# Substitutions in a minibinder for an orphan protein from Alteromonadales

Target sequence: MVSINLKCTLFAPPEKVAAVLLEHAYLERFFNAQFSQLKPHNKGEMKGGAGAIRQVKTPLVAFNEQIIHASSNHICYRIMGDKPVENHQGDIYLTPIEYEGNTATALRYCIAFRPPWWMPDSLIKLLVKHDISQALKKLQHYFKRAQHDH

Starting binder: SLSEEEQIYILLMLFDEMLTQTKKEVKAAEEAGEEDEVEEDEKITVETVEKVQKEPRKLMAAVLKEIEANQ

Predicted complex (target, then binder):
């Protein structure tokens, strides 16, 4: 079982952060993959929220992810169907904090999964952790620019 | 079609290439001096990537011997 935990501060309120992370077709801005939305959120859910399915295409593999839960404070998603790993779950926690009189977000990104027997845990942990860390840096840059006009 | 051993070998080659690219990105970030902060339990460094990269390379060598033995 691989477990990855990353934290960062984003200079935007949690509801704006959640909305951006649920713009599935535009996640390529942050993550090194192609994204497309296959199914929209369920009736009554926030845009891009619970029930939505996105396809993720990387140079190595393509797989689908379903949003299990989404709110301004928490996004949970899982890989569906045949997939590169077992028991995958991703959780993004968004907690409001105050920074210089403005609302910002303390983000905590938690990923857990079981790699296939032939894949070394340290290898896949490093690759996934690096990908997510790079995505969080891009997200941080995005909100620094956006806080001036958005 | 490709045998199971050949498929595993190709996947290991792709992982090795991904680790090489990761090493370049980590090195570039270290040289640029980043102001963005992402907290992680263990920081990824060039040395860390090189240590991990030994694993797929050992497996590729072993798998190649299996491919050759089955010819």
């Amino acid at each position: 079982m691989v477990s990855i935990n990353l934290k960062c501060t984003l200079f935007a309120p949690p509801e704006k952060v959640a909305a951006v992370l649920l713009e599935h077709a535009y996640l390529e801005r942050f993550f090194n993959a192609q994204f497309s939305q296959l199914k929209p959120h369920n009736k009554g859910e926030m845009k891009g929220g619970a029930g939505a399915i996105r396809q993720v295409k990387t140079p190595l593999v393509a797989f689908n992810e379903q949003i299990i839960h989404a709110s301004s404070n928490h996004i949970c998603y899982r890989i569906m169907g045949d997939k590169p790993v077992e028991n995958h779950q991703g959780d993004i926690y968004l907690t409001p904090i105050e920074y210089e009189g403005n609302t910002a977000t303390a983000l905590r990104y938690c990923i857990a999964f079981r790699p296939p027997w032939w894949m070394p845990d340290s290898l896949i942990k490093l690759l996934v952790k690096h990908d997510i860390s790079q995505a969080l840096k891009k997200l941080q840059h995005y909100f620094k620019r956006a806080q001036h006009d958005h | 079609s490709l045998s199971e051993e050949e498929q595993i070998y190709i996947l290991l080659m792709l992982f090795d290439e991904m680790l090489t690219q990761t090493k370049k990105e980590v090195k570039a970030a270290e040289e640029a001096g980043e102001e963005d902060e992402v907290e992680e339990d263990e920081k990824i460094t060039v040395e860390t990537v090189e240590k991990v990269q030994k694993e797929p390379r050992k497996l590729m060598a072993a798998v190649l011997k299996e491919i050759e033995a089955n010819q």

All structures and outcomes here are computed predictions, and none has been confirmed by experiment.

## Mutant 1

Problem: Two substitutions alter the binder's loop: E to S at position 34 and E to A at position 37. E34 grazes target K137, and E37 grazes target K7, C8 and Q140. What happens?

Solution: Predicted affinity holds steady, so the starting design stays. S34 has no lasting contact and A37 keeps its light ones, suggesting that neither glutamate contributes much.

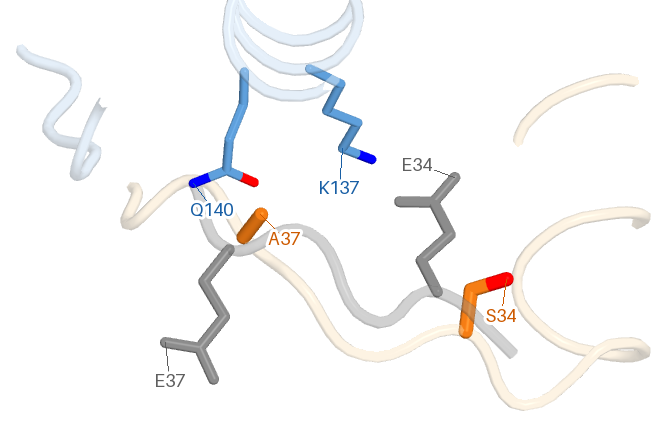
Substitutions at 34 (E to S) and 37 (E to A) near target K137 and Q140, with old side chains gray, new ones orange and target residues blue. Dashes in these pictures mark polar contacts in a single prediction; only those that persist from model to model count as bonds in the text.

## Mutant 2

Problem: In the binder's second helix, T48 brushes target L126. What follows from T to V at position 48?

Solution: Predicted affinity is essentially unchanged. V48 also only brushes L126, probably too lightly for its hydrophobicity to matter. Binder E55 loses its hydrogen bond to target S122.

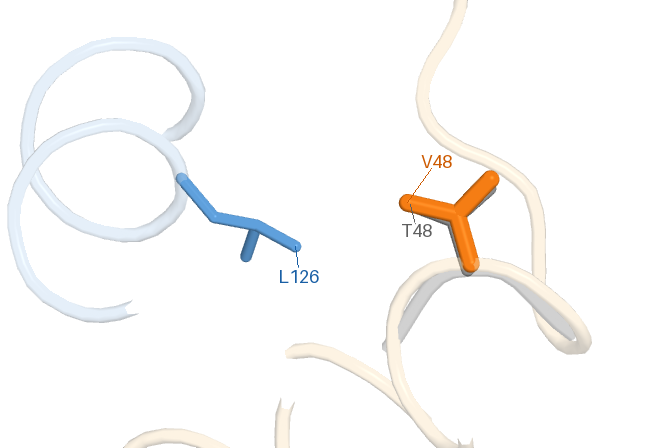
T to V at position 48, beside target L126.

## Mutant 3

Problem: T22, in the binder's first helix, rests against target H130. How does T to S at position 22 fare?

Solution: Predicted affinity falls. S22 still meets H130. The bond from binder E55 to target S122 disappears, but mutant 2 tolerates that, so the contacts leave the decline unexplained.

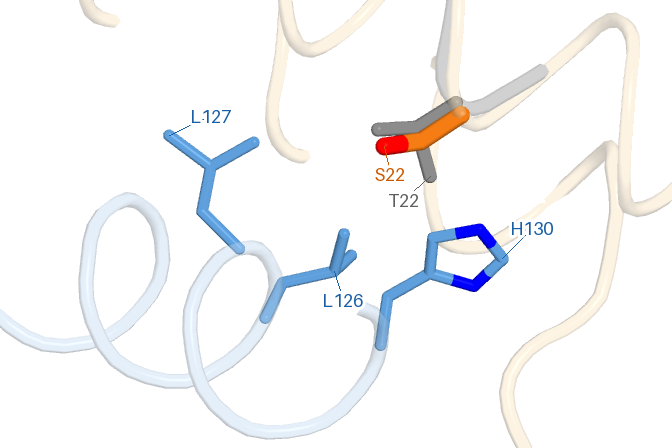
T to S at position 22, near target L126, L127 and H130.

## Mutant 4

Problem: Binder E34 lies at the fringe of target K137. What does E to R at position 34 do?

Solution: Predicted affinity falls sharply, and the binder cannot be placed reliably. Since serine is tolerated here in mutant 1, repulsion from K137 or arginine's bulk is likelier to blame than the missing acid.

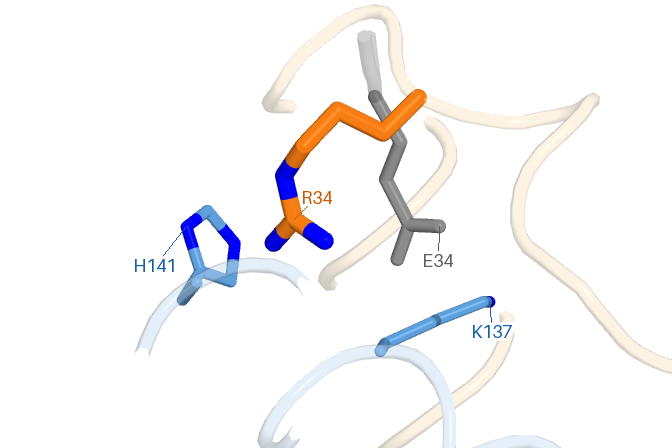
E to R at position 34, overlaid on the earlier pose near target K137 and H141.

## Mutant 5

Problem: This mutant combines T to L at position 22 with E to Y at position 35. Binder T22 touches target H130, while loop residue E35 has no stable partner. What results?

Solution: Predicted affinity falls. L22 reaches target L126 as well as H130, Y35 finds no partner, and binder E40 gains a hydrogen bond to target S133. These added contacts do not explain the loss, and either substitution could be responsible.

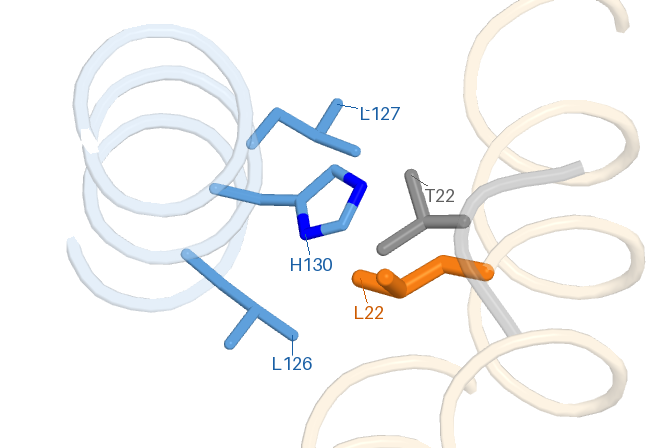
T to L at position 22, near target L126, L127 and H130.

## Mutant 6

Problem: Binder L19, in the first helix, lies against target L123 and L127, and loop residue D36 skims target K137. What about L to I at position 19 with D to Y at position 36?

Solution: Predicted affinity falls steeply. Y36 leans on K137, but I19 loses steady contact, binder F15 leaves target L60, and binder V38 leaves target S133. Isoleucine's branching may fit the hydrophobic patch poorly, though the tyrosine could also displace the binder.

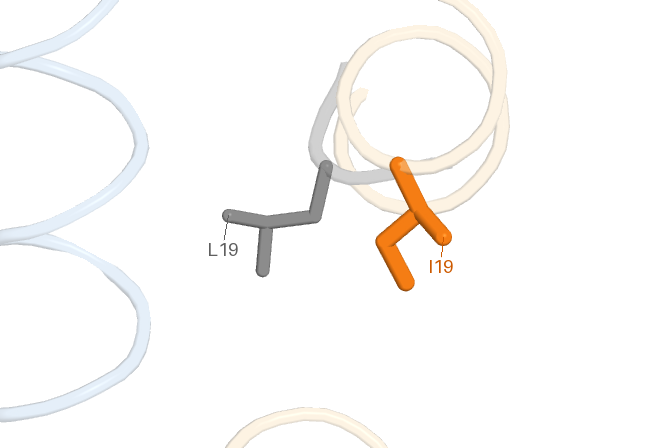
L to I at position 19, with the old binder overlaid on the new pose.

## Mutant 7

Problem: The binder's second helix receives E to L at position 55 and L to Y at position 59. E55 touches target P120 and hydrogen-bonds to S122; L59 grazes target W118 and P120. What is the effect?

Solution: Predicted affinity hardly moves. L55 retains only the P120 contact and Y59 has no steady one, so the S122 bond again appears dispensable.

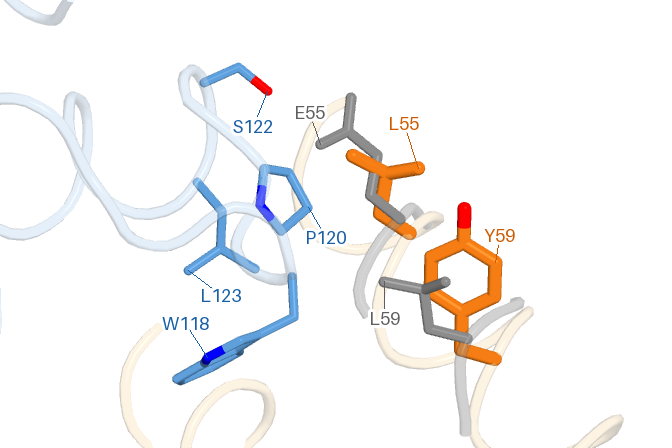
Substitutions at 55 (E to L) and 59 (L to Y), near target W118, P120 and S122.

## Mutant 8

Problem: In the first helix, binder L11 touches target W118, and binder F15 sits among target L60, W118, M119, L123 and L127. How do L to V at position 11 and F to Y at position 15 perform?

Solution: Predicted affinity stays level. V11 still reaches W118, and Y15 keeps all of phenylalanine's partners except W118. Both apparently preserve enough hydrophobic packing.

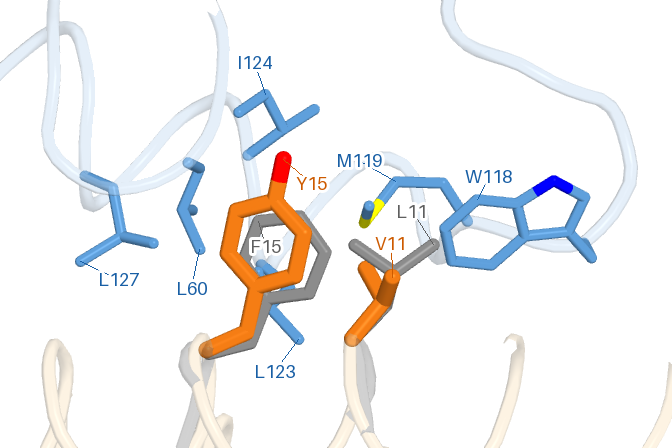
Substitutions at 11 (L to V) and 15 (F to Y), near target L60, W118, M119 and L123.

## Mutant 9

Problem: Binder L14, in the first helix, contacts target L60. What comes of L to N at position 14?

Solution: There is no real change in predicted affinity. Polar N14 still meets L60, suggesting a peripheral site that needs no hydrophobic side chain.

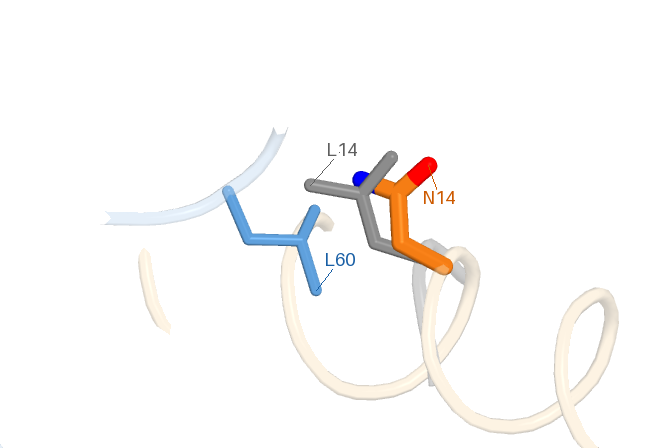
L to N at position 14, beside target L60.

## Mutant 10

Problem: Binder D36 lightly touches target K137. How does the loop respond to D to P at position 36?

Solution: Predicted affinity is about the same. P36 has no lasting contact, and binder V38 slips off K137. The loop seems to accommodate proline's restricted backbone.

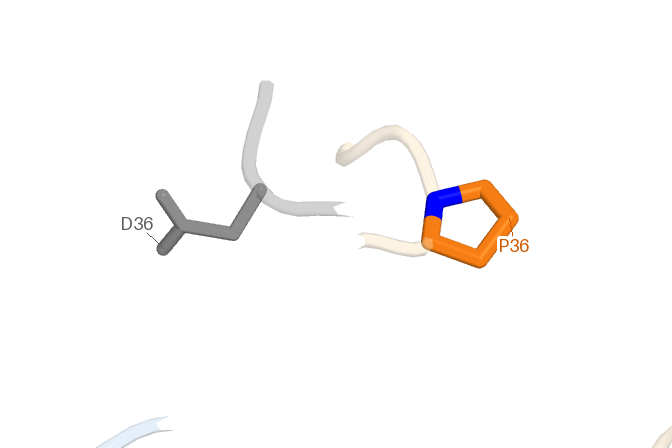
D to P at position 36, with the old binder overlaid on the new pose.

## Mutant 11

Problem: Binder F15 nestles among target L60, W118, M119, L123 and L127. What does F to M at position 15 bring?

Solution: Predicted affinity rises, making this the best design so far. M15 keeps all those partners but W118, while binder L14 leaves target L60 and binder E55 loses its bond to target S122. Flexible methionine may fit this hydrophobic patch better than a rigid ring.

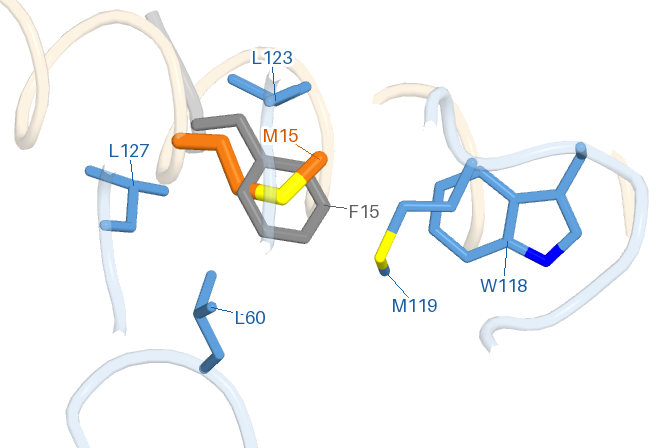
F to M at position 15, among target L60, W118, M119, L123 and L127.

## Mutant 12

Problem: With M15 in place, binder E37 forms a salt bridge with target K144, and binder E40 touches target L6 and pairs with K129. What follows from E to K at position 37 and E to M at position 40?

Solution: Predicted affinity rises, and both substitutions join the best design so far. Both salt bridges vanish, and K37 sits near the like-charged K144. M40 lies against L6 and K129, binder E39 gains packing on target K7, and binder I44 leaves target L126. Better nonpolar packing may outweigh the lost charge pairs, but neither substitution is tested alone.

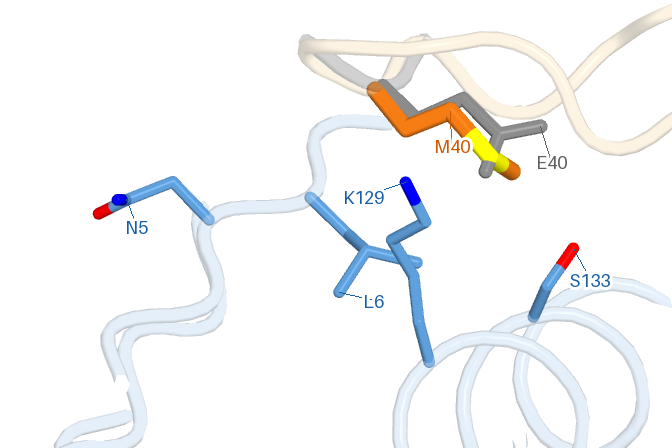
E to M at position 40, near target N5, L6, K129 and S133.

## Mutant 13

Problem: Binder E42, in the loop, shares a backbone hydrogen bond with target K129. What happens with E to K at position 42?

Solution: Predicted affinity falls drastically, and no dependable complex emerges. The added positive charge probably repels the target's nearby K129 and K137.

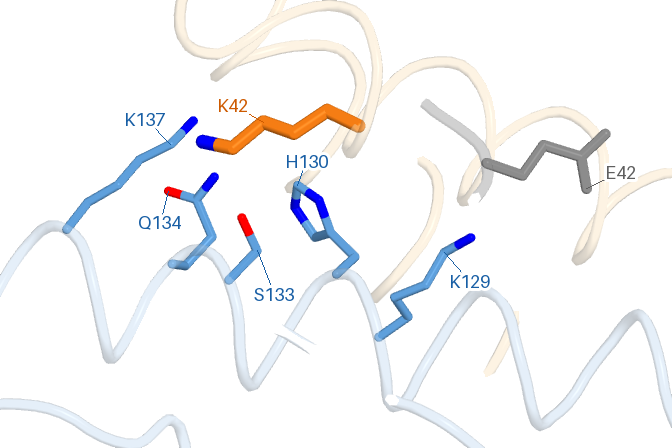
E to K at position 42, overlaid on the earlier pose near target K129, H130 and K137.

## Mutant 14

Problem: Binder D41 forms salt bridges with target K125 and K129, and binder L59 touches target P120. How do D to L at position 41 and L to A at position 59 fare?

Solution: Predicted affinity falls heavily, leaving the binder's placement uncertain. Losing the salt bridges is the likelier cause, since mutant 7 tolerates losing contact at 59, but the substitutions are not separated.

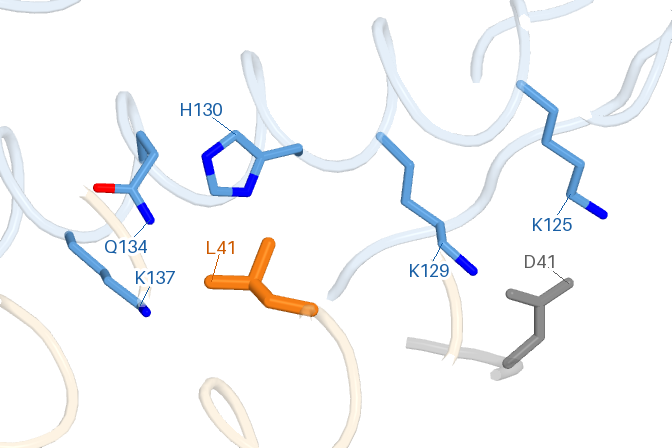
D to L at position 41, overlaid on the earlier pose near target K125 and K129.

## Mutant 15

Problem: Binder A29, in the first helix, has no consistent target contact. What does A to E at position 29 do?

Solution: Predicted affinity remains level, so A29 stays. E29 hydrogen-bonds to target Q134 and pairs with K137, and binder K37 gains a backbone hydrogen bond to target Q140. Such polar contacts may merely replace those with water.

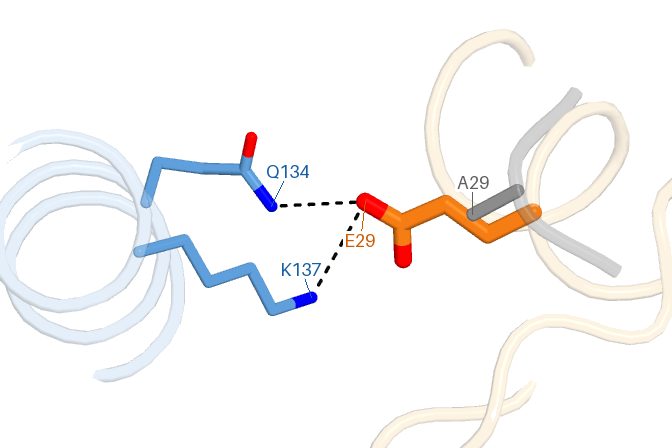
A to E at position 29, near target Q134 and K137.

## Mutant 16

Problem: Early in the first helix, binder I8 rests on target W117 and W118. What results from I to R at position 8?

Solution: Predicted affinity barely shifts. R8 touches both tryptophans, its long chain plausibly standing in for isoleucine. The bond between binder K37 and target Q140 appears here too.

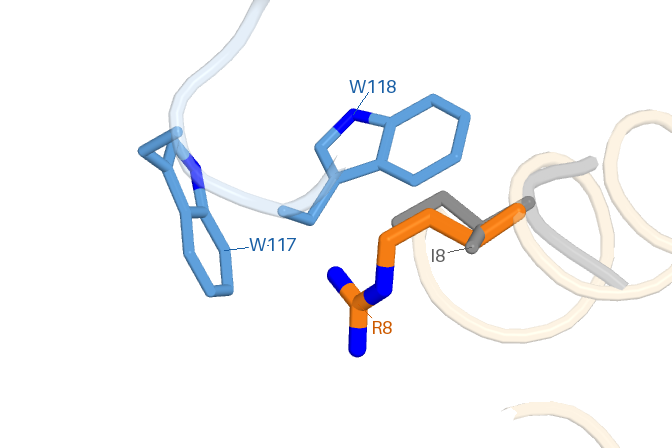
I to R at position 8, beside target W117 and W118.

## Mutant 17

Problem: Binder I8 touches target W117 and W118, while binder A29 lacks a partner. What if I to R at position 8 accompanies A to E at position 29?

Solution: Again predicted affinity holds, and neither substitution is kept. The contacts of mutants 15 and 16 all recur, with no apparent benefit from combining them.

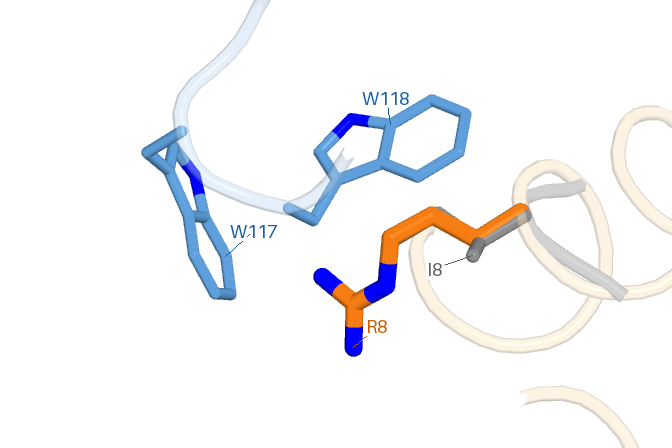
I to R at position 8, against target W117 and W118.

## Mutant 18

Problem: Binder M15 contacts target L60, M119, L123, I124 and L127; further along its helix, E25 hydrogen-bonds to target H130. What about M to W at position 15 with E to D at position 25?

Solution: Predicted affinity falls a long way. D25 keeps the bond and packs against H130, but W15 trades L60, I124 and L127 for target W118 and P120. Binder L14 regains L60, while binder I8 and L12 lose W118 and binder L59 loses P120. Tryptophan may be too bulky, though D25 could contribute.

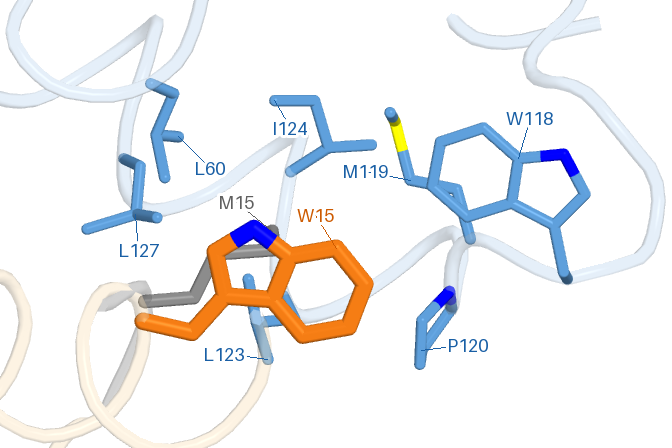
M to W at position 15, near target L60, W118, M119, P120 and L123.

## Mutant 19

Problem: Binder T22 still rests against target H130. What is the effect of T to A at position 22?

Solution: Predicted affinity shows little change, so T22 stays. A22 keeps the contact, and binder L19 and I44 both gain target L126. Threonine thus seems inessential here; serine's poorer showing in the starting design may reflect its greater polarity.

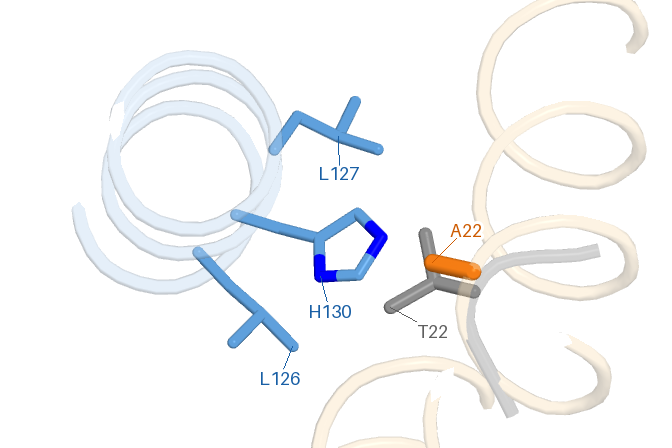
T to A at position 22, near target L126, L127 and H130.

## What the target wants

The best design overall is mutant 12, carrying F to M at position 15, E to K at position 37 and E to M at position 40. Its predicted affinity is far above the starting design's, and its interface is modelled with confidence.

Final binder: SLSEEEQIYILLMLMDEMLTQTKKEVKAAEEAGEEDKVEMDEKITVETVEKVQKEPRKLMAAVLKEIEANQ

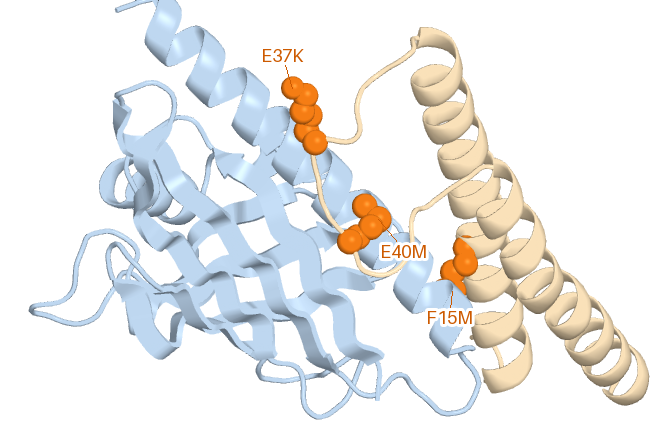
The final complex, with the target pale blue, the binder pale orange and the substituted side chains as orange spheres.

The predictions favor hydrophobic side chains at binder positions 15, 18 and 19, covering the patch around target L60, L123 and L127, with methionine the best tried at 15. Binder I8, L11 and L12 cover target W118, and V49 and V52 meet target L126. Beside target H130, threonine or alanine suits position 22.

In the loop, binder V38 and M40 pack against target L6, and E39 bonds backbone to backbone with target K7. The predictions favor M40 together with K37, and keeping binder D41 and E42 acidic near the target's lysines.

They disfavor positive charge at binder positions 34 and 42, and serine at 22. Binder W15, I19, L22 and L41 also warrant caution, although each appears only alongside another substitution. Extra polar bonds from position 29 bring no predicted gain.